# Tuning a nanobody against an ankyrin repeat protein

The target, from a Flavobacteriaceae ankyrin repeat domain-containing protein: MTNVNPFCVSIAKGDIETVKKLIELGTNINEKSNGMTPAMYAAKFNRCDILKLLIANGAKLKVKSTKGMTAMKYAKLHKAVDAEKVLAEALAKKKK

The starting nanobody: QVQLQESGGGLVQPGGSLRLSCAASGTIDDDDVLGWYRQAPGKERELVASILTEDFISYAESVEGRFTISRDNVKNTLYLQMNSLKPEDTAMYYCRDKDTGSWGQGTQVTVSS

Predicted structure:
Amino acid sequence: MTNVNPFCVSIAKGDIETVKKLIELGTNINEKSNGMTPAMYAAKFNRCDILKLLIANGAKLKVKSTKGMTAMKYAKLHKAVDAEKVLAEALAKKKK
Amino acid sequence: QVQLQESGGGLVQPGGSLRLSCAASGTIDDDDVLGWYRQAPGKERELVASILTEDFISYAESVEGRFTISRDNVKNTLYLQMNSLKPEDTAMYYCRDKDTGSWGQGTQVTVSS
């Protein structure tokens, strides 16, 4: 994870307490790190609780990474079944 | 641009309860993320709670278990139920539509013995 910012590192590690603190401090939850959004990291690593937290705070789920992939595509590619379900629920609510 | 107006603030004793409302002048998109923020004297404005749906809610650690955010998409209204209030909850409270960037004018909550 060279060049991955601390917020996205915490997401990948599943460190929900650090993620919560950084959100409370005003971290930009949609800022890409190494071409991927925080929601894409949560999806890739099947971090469903963190993914729900990001969605509740305005995560943009339809944006594409520098490789042209959405968070849902990362979840499917990495067989992140729980993240797929969370994303499906959020997208069914027509989140922008 | 939909306008937001908070109400329900006031003076309350520690341990007391208040319910804040945020009424919109028009239709709020059901897909918008809505939130409550607060600003205490000498401090920066901070996020208190946010909601997309009942399945996607977030609370600041300092209020979790005491505050409940909810929304009524039919009435285009956002609520904050505040229980077990503490002096440190004293602040101006603002509602926000996080998708449009709209803010309300604020309602004062003062928790004092």

The site is mostly helical. It includes the target's nonpolar I55, A56, V86 and A90, polar N57, and charged residues such as E24, K60, E89 and K93. Numbering runs sequentially along each chain, without an antibody scheme.

All structures and outcomes here are computational predictions of the interface, not measurements. Each variant modifies the parent sequence, meaning the best nanobody so far.

## F56V

Q: F56 in CDR2 lies against target K52, I55, A56, V86, E89 and A90. Would F56V bind less well than the parent sequence?

A: Yes, far less well in the prediction, with no reliable pose. Valine is probably too short to cover this broad, largely nonpolar patch.

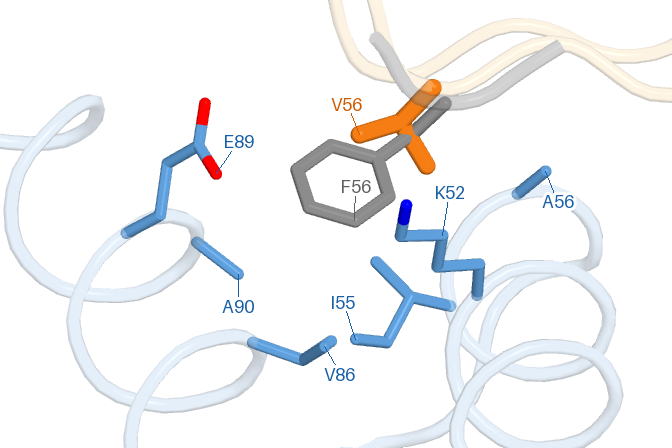
F56V, with the old side chain gray, the new one orange, and target residues including I55, A56 and V86 blue. In every panel, a dashed line is a polar contact in that particular model; the text goes by what most predictions agree on, which may be fewer bonds.

## D29R

Q: D29 in CDR1 has no consistent target contact. Would D29R be preferred over the parent sequence?

A: No, neither is predicted to bind better. Arginine finds no steady partner either, which may be why reversing the charge matters little.

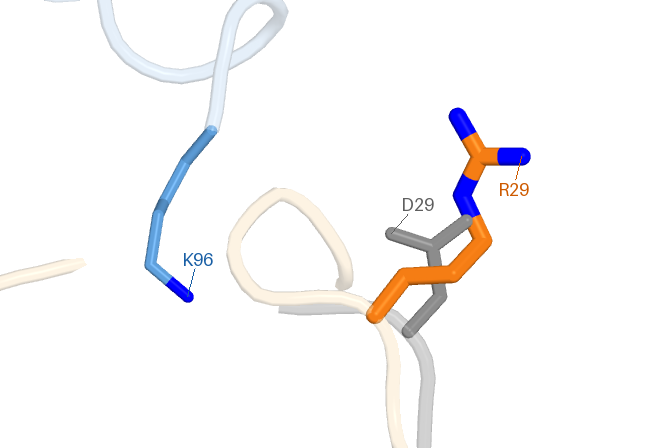
D29R with target K96.

## D31W

Q: D31 in CDR1 rests against target K94 and K95. Judge D31W: does binding drop?

A: Yes, predicted binding drops sharply, and the nanobody's placement becomes uncertain. Tryptophan may be too bulky beside these lysines.

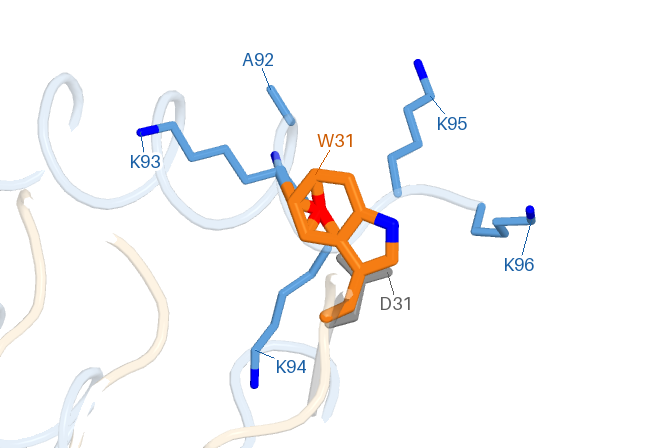
D31W with target K93 through K96.

## T53S

Q: T53 in CDR2 leans on target K93. Would T53S bind less well than the parent sequence?

A: No, it is predicted to bind better and is carried forward. Serine keeps the contact, while the nanobody's E64 gains a salt bridge to target K20. Removing a methyl group may let the nanobody settle differently.

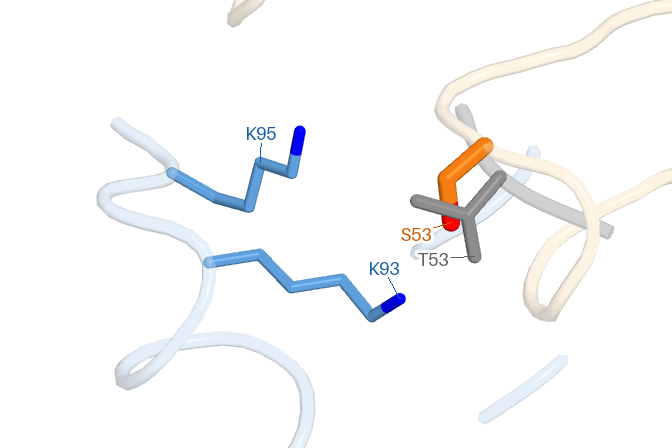
T53S with target K93 and K95.

## D31P+F56Y

Q: D31 now touches target K94 through K96, and F56 covers the patch around target I55. Would D31P+F56Y be preferred?

A: No, the parent sequence is predicted to bind far better, and the variant has no dependable pose. Proline may strain the loop, or tyrosine's hydroxyl may be costly to bury.

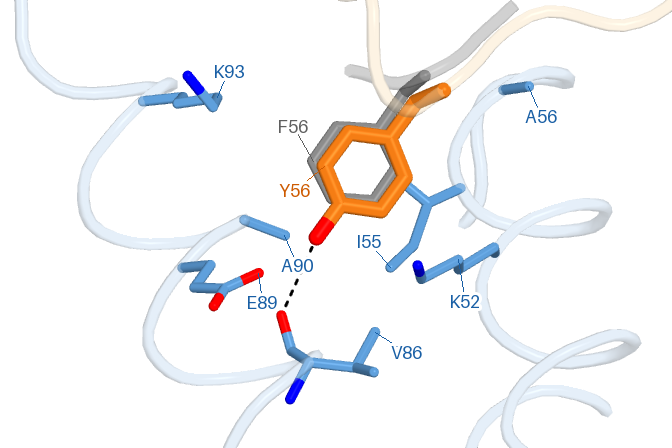
F56Y with target I55, A56, V86 and E89.

## L52G

Q: L52 in CDR2 only grazes target I55 and A56. Judge L52G: does binding drop?

A: Yes, computed binding falls steeply, leaving no clear docking position. Such light contacts don't explain this, though leucine may support the loop's shape.

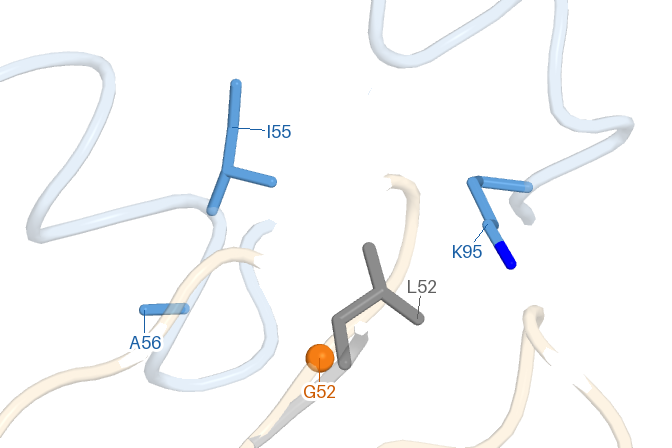
L52G laid onto the parent's pose, with target I55 and A56.

## D31N+S58R

Q: D31 meets target K94 through K96, and S58 in CDR2 hydrogen-bonds to target N57. Would D31N+S58R bind less well?

A: Yes, predicted binding is far weaker, with no convincing complex. Both substitutions make the nanobody more positive near a lysine-rich surface, but neither can be singled out.

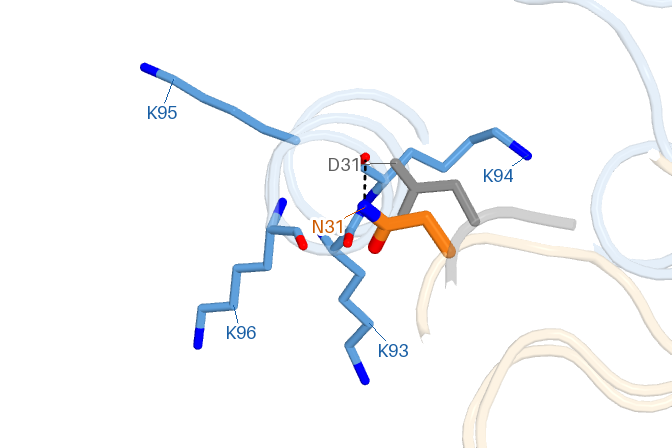
D31N with target K93 through K96.

## L52I

Q: L52 brushes target I55 and A56. Would L52I be preferred over the parent sequence?

A: No, the prediction strongly favors the parent and cannot place the variant reliably. Isoleucine matches leucine's size but branches nearer the backbone, suggesting that shape matters here.

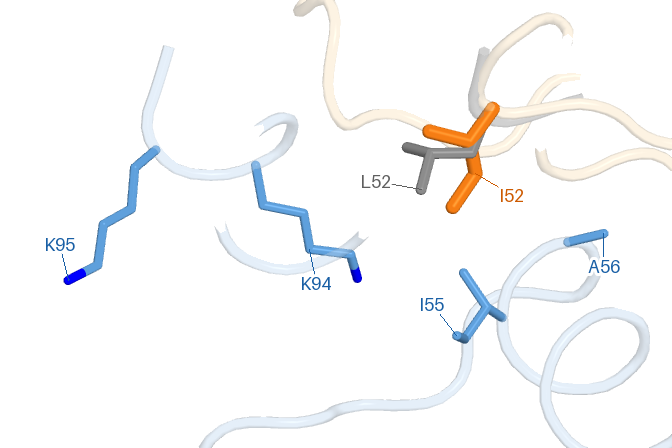
L52I with target I55 and A56.

## S58M

Q: S58 makes a hydrogen bond to target N57. Judge S58M: does binding drop?

A: No, predicted binding climbs sharply, and S58M joins the parent sequence. Methionine trades the hydrogen bond for packing against target K20, I23 and L53. Its flexible, nonpolar chain appears to reach a hydrophobic surface that serine cannot.

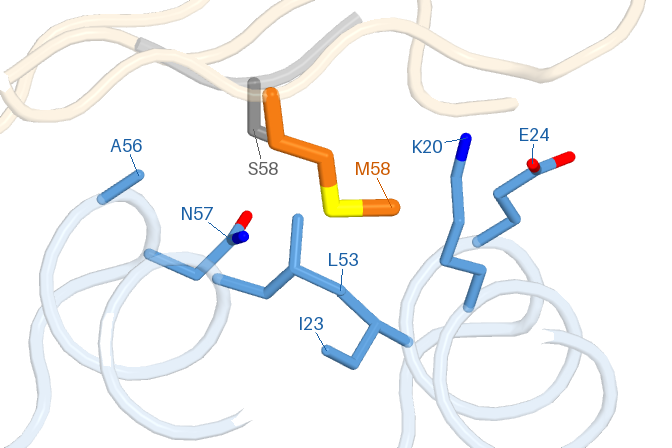
S58M with target K20, I23, L53 and N57.

## S50T

Q: S50 in CDR2 hydrogen-bonds to the target's N57 and A56 backbone. Would S50T bind less well?

A: No, it is expected to bind about as well, so serine stays. Threonine keeps both bonds, presumably through its hydroxyl. It also presses against target N57, whose backbone gains a hydrogen bond from the nanobody's K98, without a net benefit.

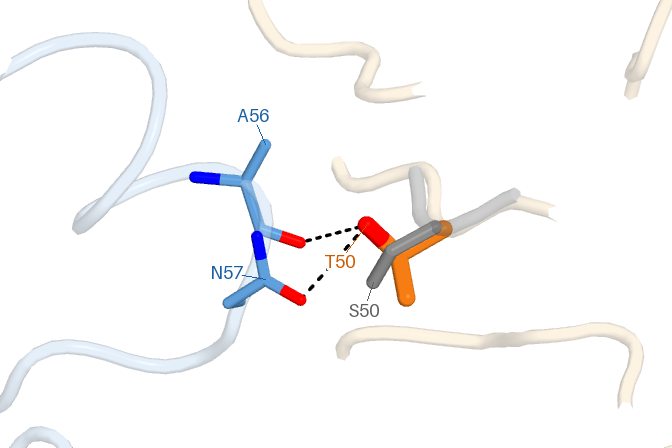
S50T with target A56 and N57.

## M58Y

Q: M58 nestles against target K20, I23 and L53. Would M58Y be preferred?

A: No, the parent sequence is predicted to bind far better. No trustworthy pose emerges, perhaps because a rigid ring cannot fit where methionine bends.

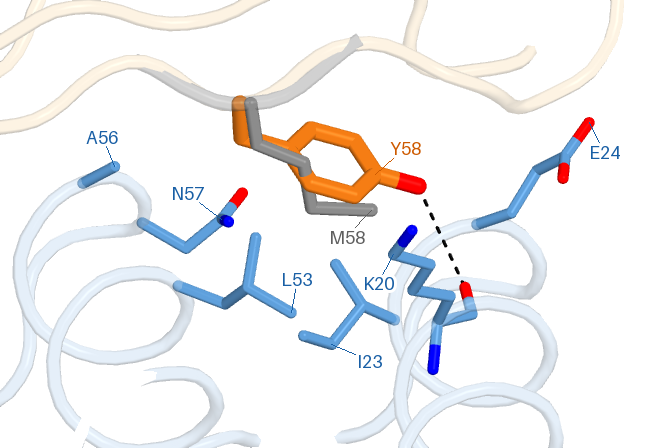
M58Y with target K20, I23 and L53.

## D31P+F56L

Q: D31 now touches target K94, while F56 spans the patch around target I55 and V86. Judge D31P+F56L: does binding drop?

A: Yes, modelled binding drops heavily, and the pose is unresolved. Leucine may cover too little surface, although proline could also be responsible.

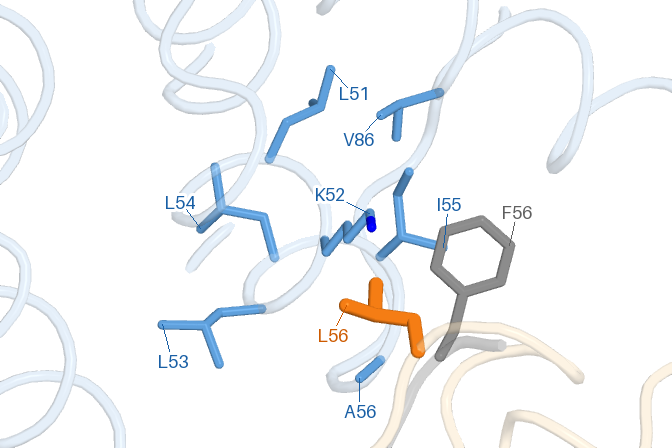
F56L laid onto the parent's pose, with target K52, I55, A56 and V86.

## S50W

Q: S50 bonds to the target's A56 backbone and N57. Would S50W bind less well?

A: Yes, far less well by prediction, with no settled pose. Tryptophan removes the hydroxyl and probably overfills a tight polar spot.

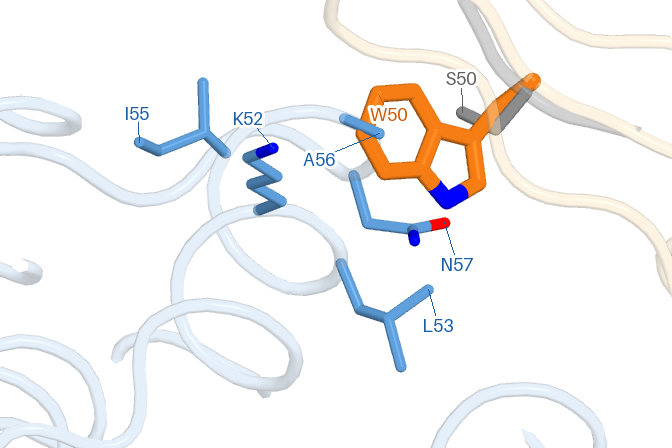
S50W laid onto the parent's pose, with target A56 and N57.

## D32H+V33T

Q: In CDR1, D32 has no lasting target contact, and V33 sits against target N57 and G58. Would D32H+V33T be preferred?

A: Yes, it is predicted to bind better, and both substitutions are kept. H32 still lacks a steady partner, and T33 retains valine's contacts. The nanobody's K98 gains packing against target N57, while its D55 loses a salt bridge to target K93. Threonine may suit these polar surroundings, but the credit belongs to the pair.

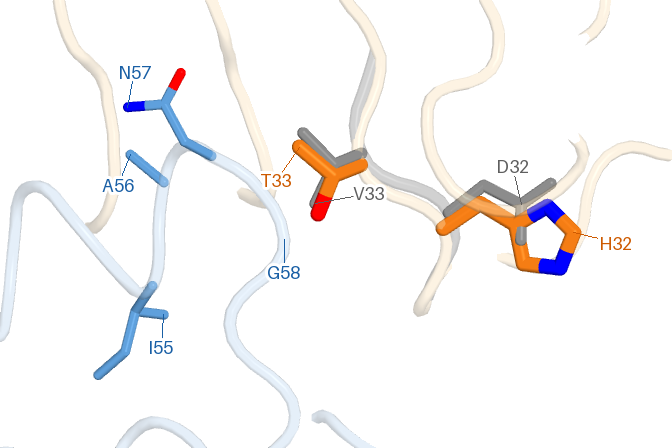
D32H+V33T with target N57 and G58.

## F56S+Y59N

Q: F56 covers the patch around target I55, and Y59 in CDR2 skims target K20 and E24. Judge F56S+Y59N: does binding drop?

A: Yes, predicted binding plunges, and no reliable complex forms. Losing the F56 ring is a plausible cause given F56V, though Y59N may contribute.

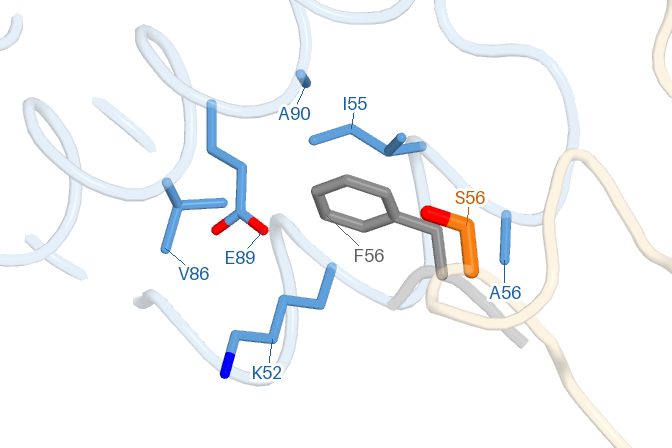
F56S with target I55, A56, V86 and A90.

## K98N

Q: K98 in CDR3 lies along target N57 and hydrogen-bonds to it. Would K98N bind less well?

A: Yes, computed binding is far weaker. Asparagine makes no consistent target contact, probably because it lacks lysine's reach.

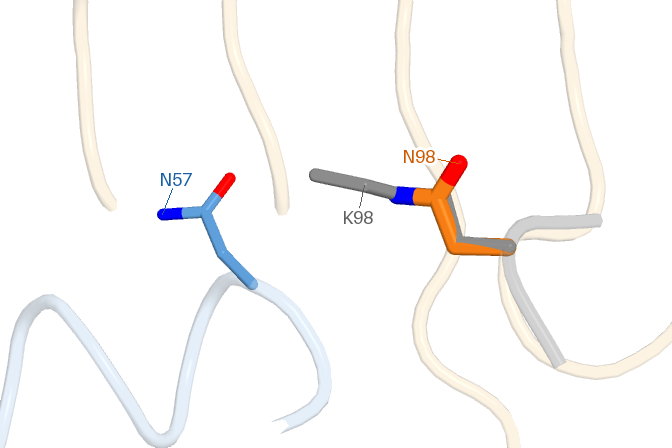
K98N with target N57.

## S50V+Y59R

Q: S50 bonds to target A56 and N57, while Y59 lightly contacts target K20 and E24. Would S50V+Y59R be preferred?

A: No, the prediction heavily favors the parent sequence and leaves the variant's position uncertain. Valine cannot make serine's side-chain hydrogen bonds, a possible cause, but arginine's effect is not isolated.

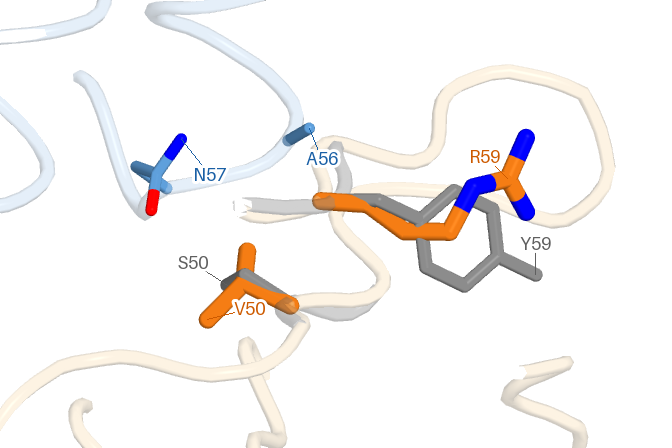
S50V+Y59R laid onto the parent's pose, with target A56 and N57.

## S53N

Q: S53 rests on target K93. Judge S53N: does binding drop?

A: No, predicted binding holds steady, and serine stays. Asparagine has no stable contact, and the nanobody's D31 and D55 lose touch with target K94 and E89, respectively. Less repulsion between the two acids may offset the lost packing.

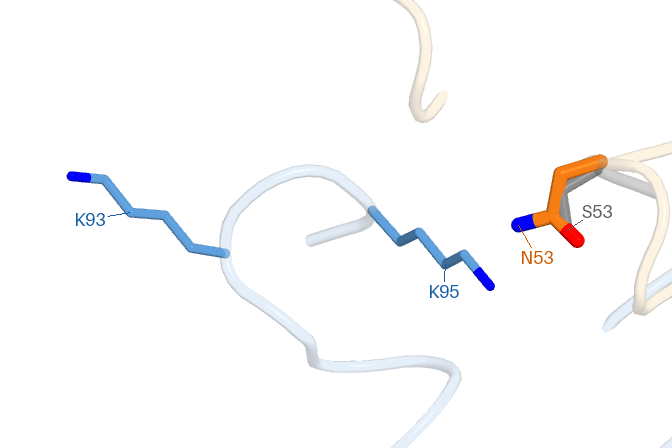
S53N with target K93 and K95.

## D31T

Q: D31 sits against target K94. Would D31T bind less well?

A: No, it is predicted to bind about as well, leaving the parent sequence unchanged. Threonine keeps the contact, suggesting that the negative charge is dispensable. The nanobody's S50 gains packing against target N57 but loses its bond to the target's A56 backbone.

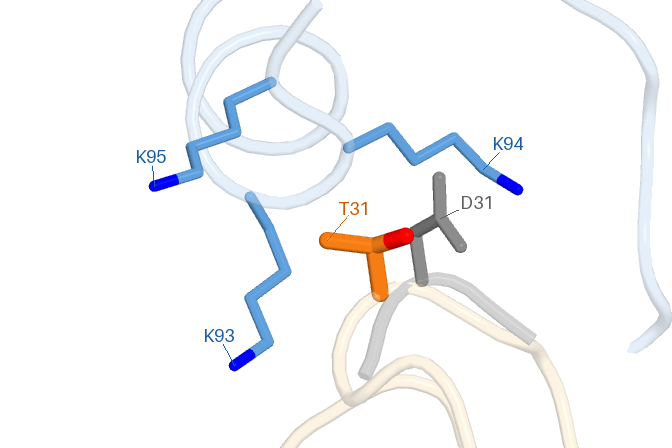
D31T with target K93, K94 and K95.

## D32H+V33T+T53S+S58M

The best design overall: QVQLQESGGGLVQPGGSLRLSCAASGTIDDDHTLGWYRQAPGKERELVASILSEDFIMYAESVEGRFTISRDNVKNTLYLQMNSLKPEDTAMYYCRDKDTGSWGQGTQVTVSS

It is predicted to bind far better than the starting nanobody, with a confidently modelled interface.

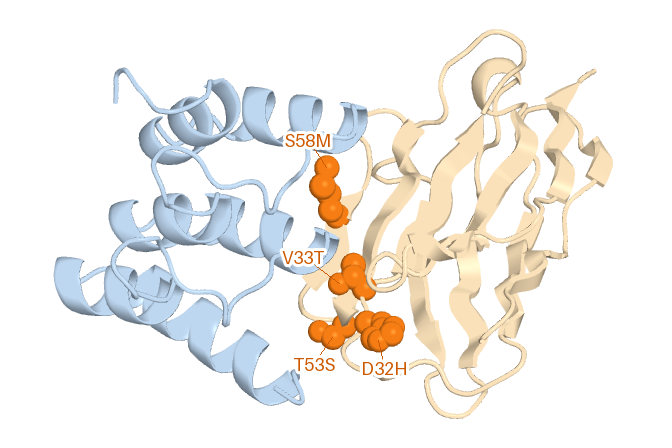
The final complex, with the target pale blue, the nanobody pale orange, and the substituted side chains as orange spheres.

## What this target wants

The predictions favor two hydrophobic anchors in CDR2: phenylalanine at 56 for the patch around target I55, A56, V86 and A90, and flexible methionine at 58 for target K20, I23 and L53.

Around target N57, they favor a small hydroxyl side chain at nanobody position 50 and a long lysine at 98, with H32 and T33 helping as a pair. Serine is preferred over threonine at 53, where asparagine does about as well as serine. The nanobody's E64 and D99 form salt bridges to target K20 and K60, though their importance is untested.

Position 29 tolerates arginine, and 31 tolerates threonine. The predictions argue against tryptophan at 31 or 50, tyrosine at 58, valine at 56 and asparagine at 98. They also favor keeping leucine at 52, so a residue with little target contact is not necessarily free to change.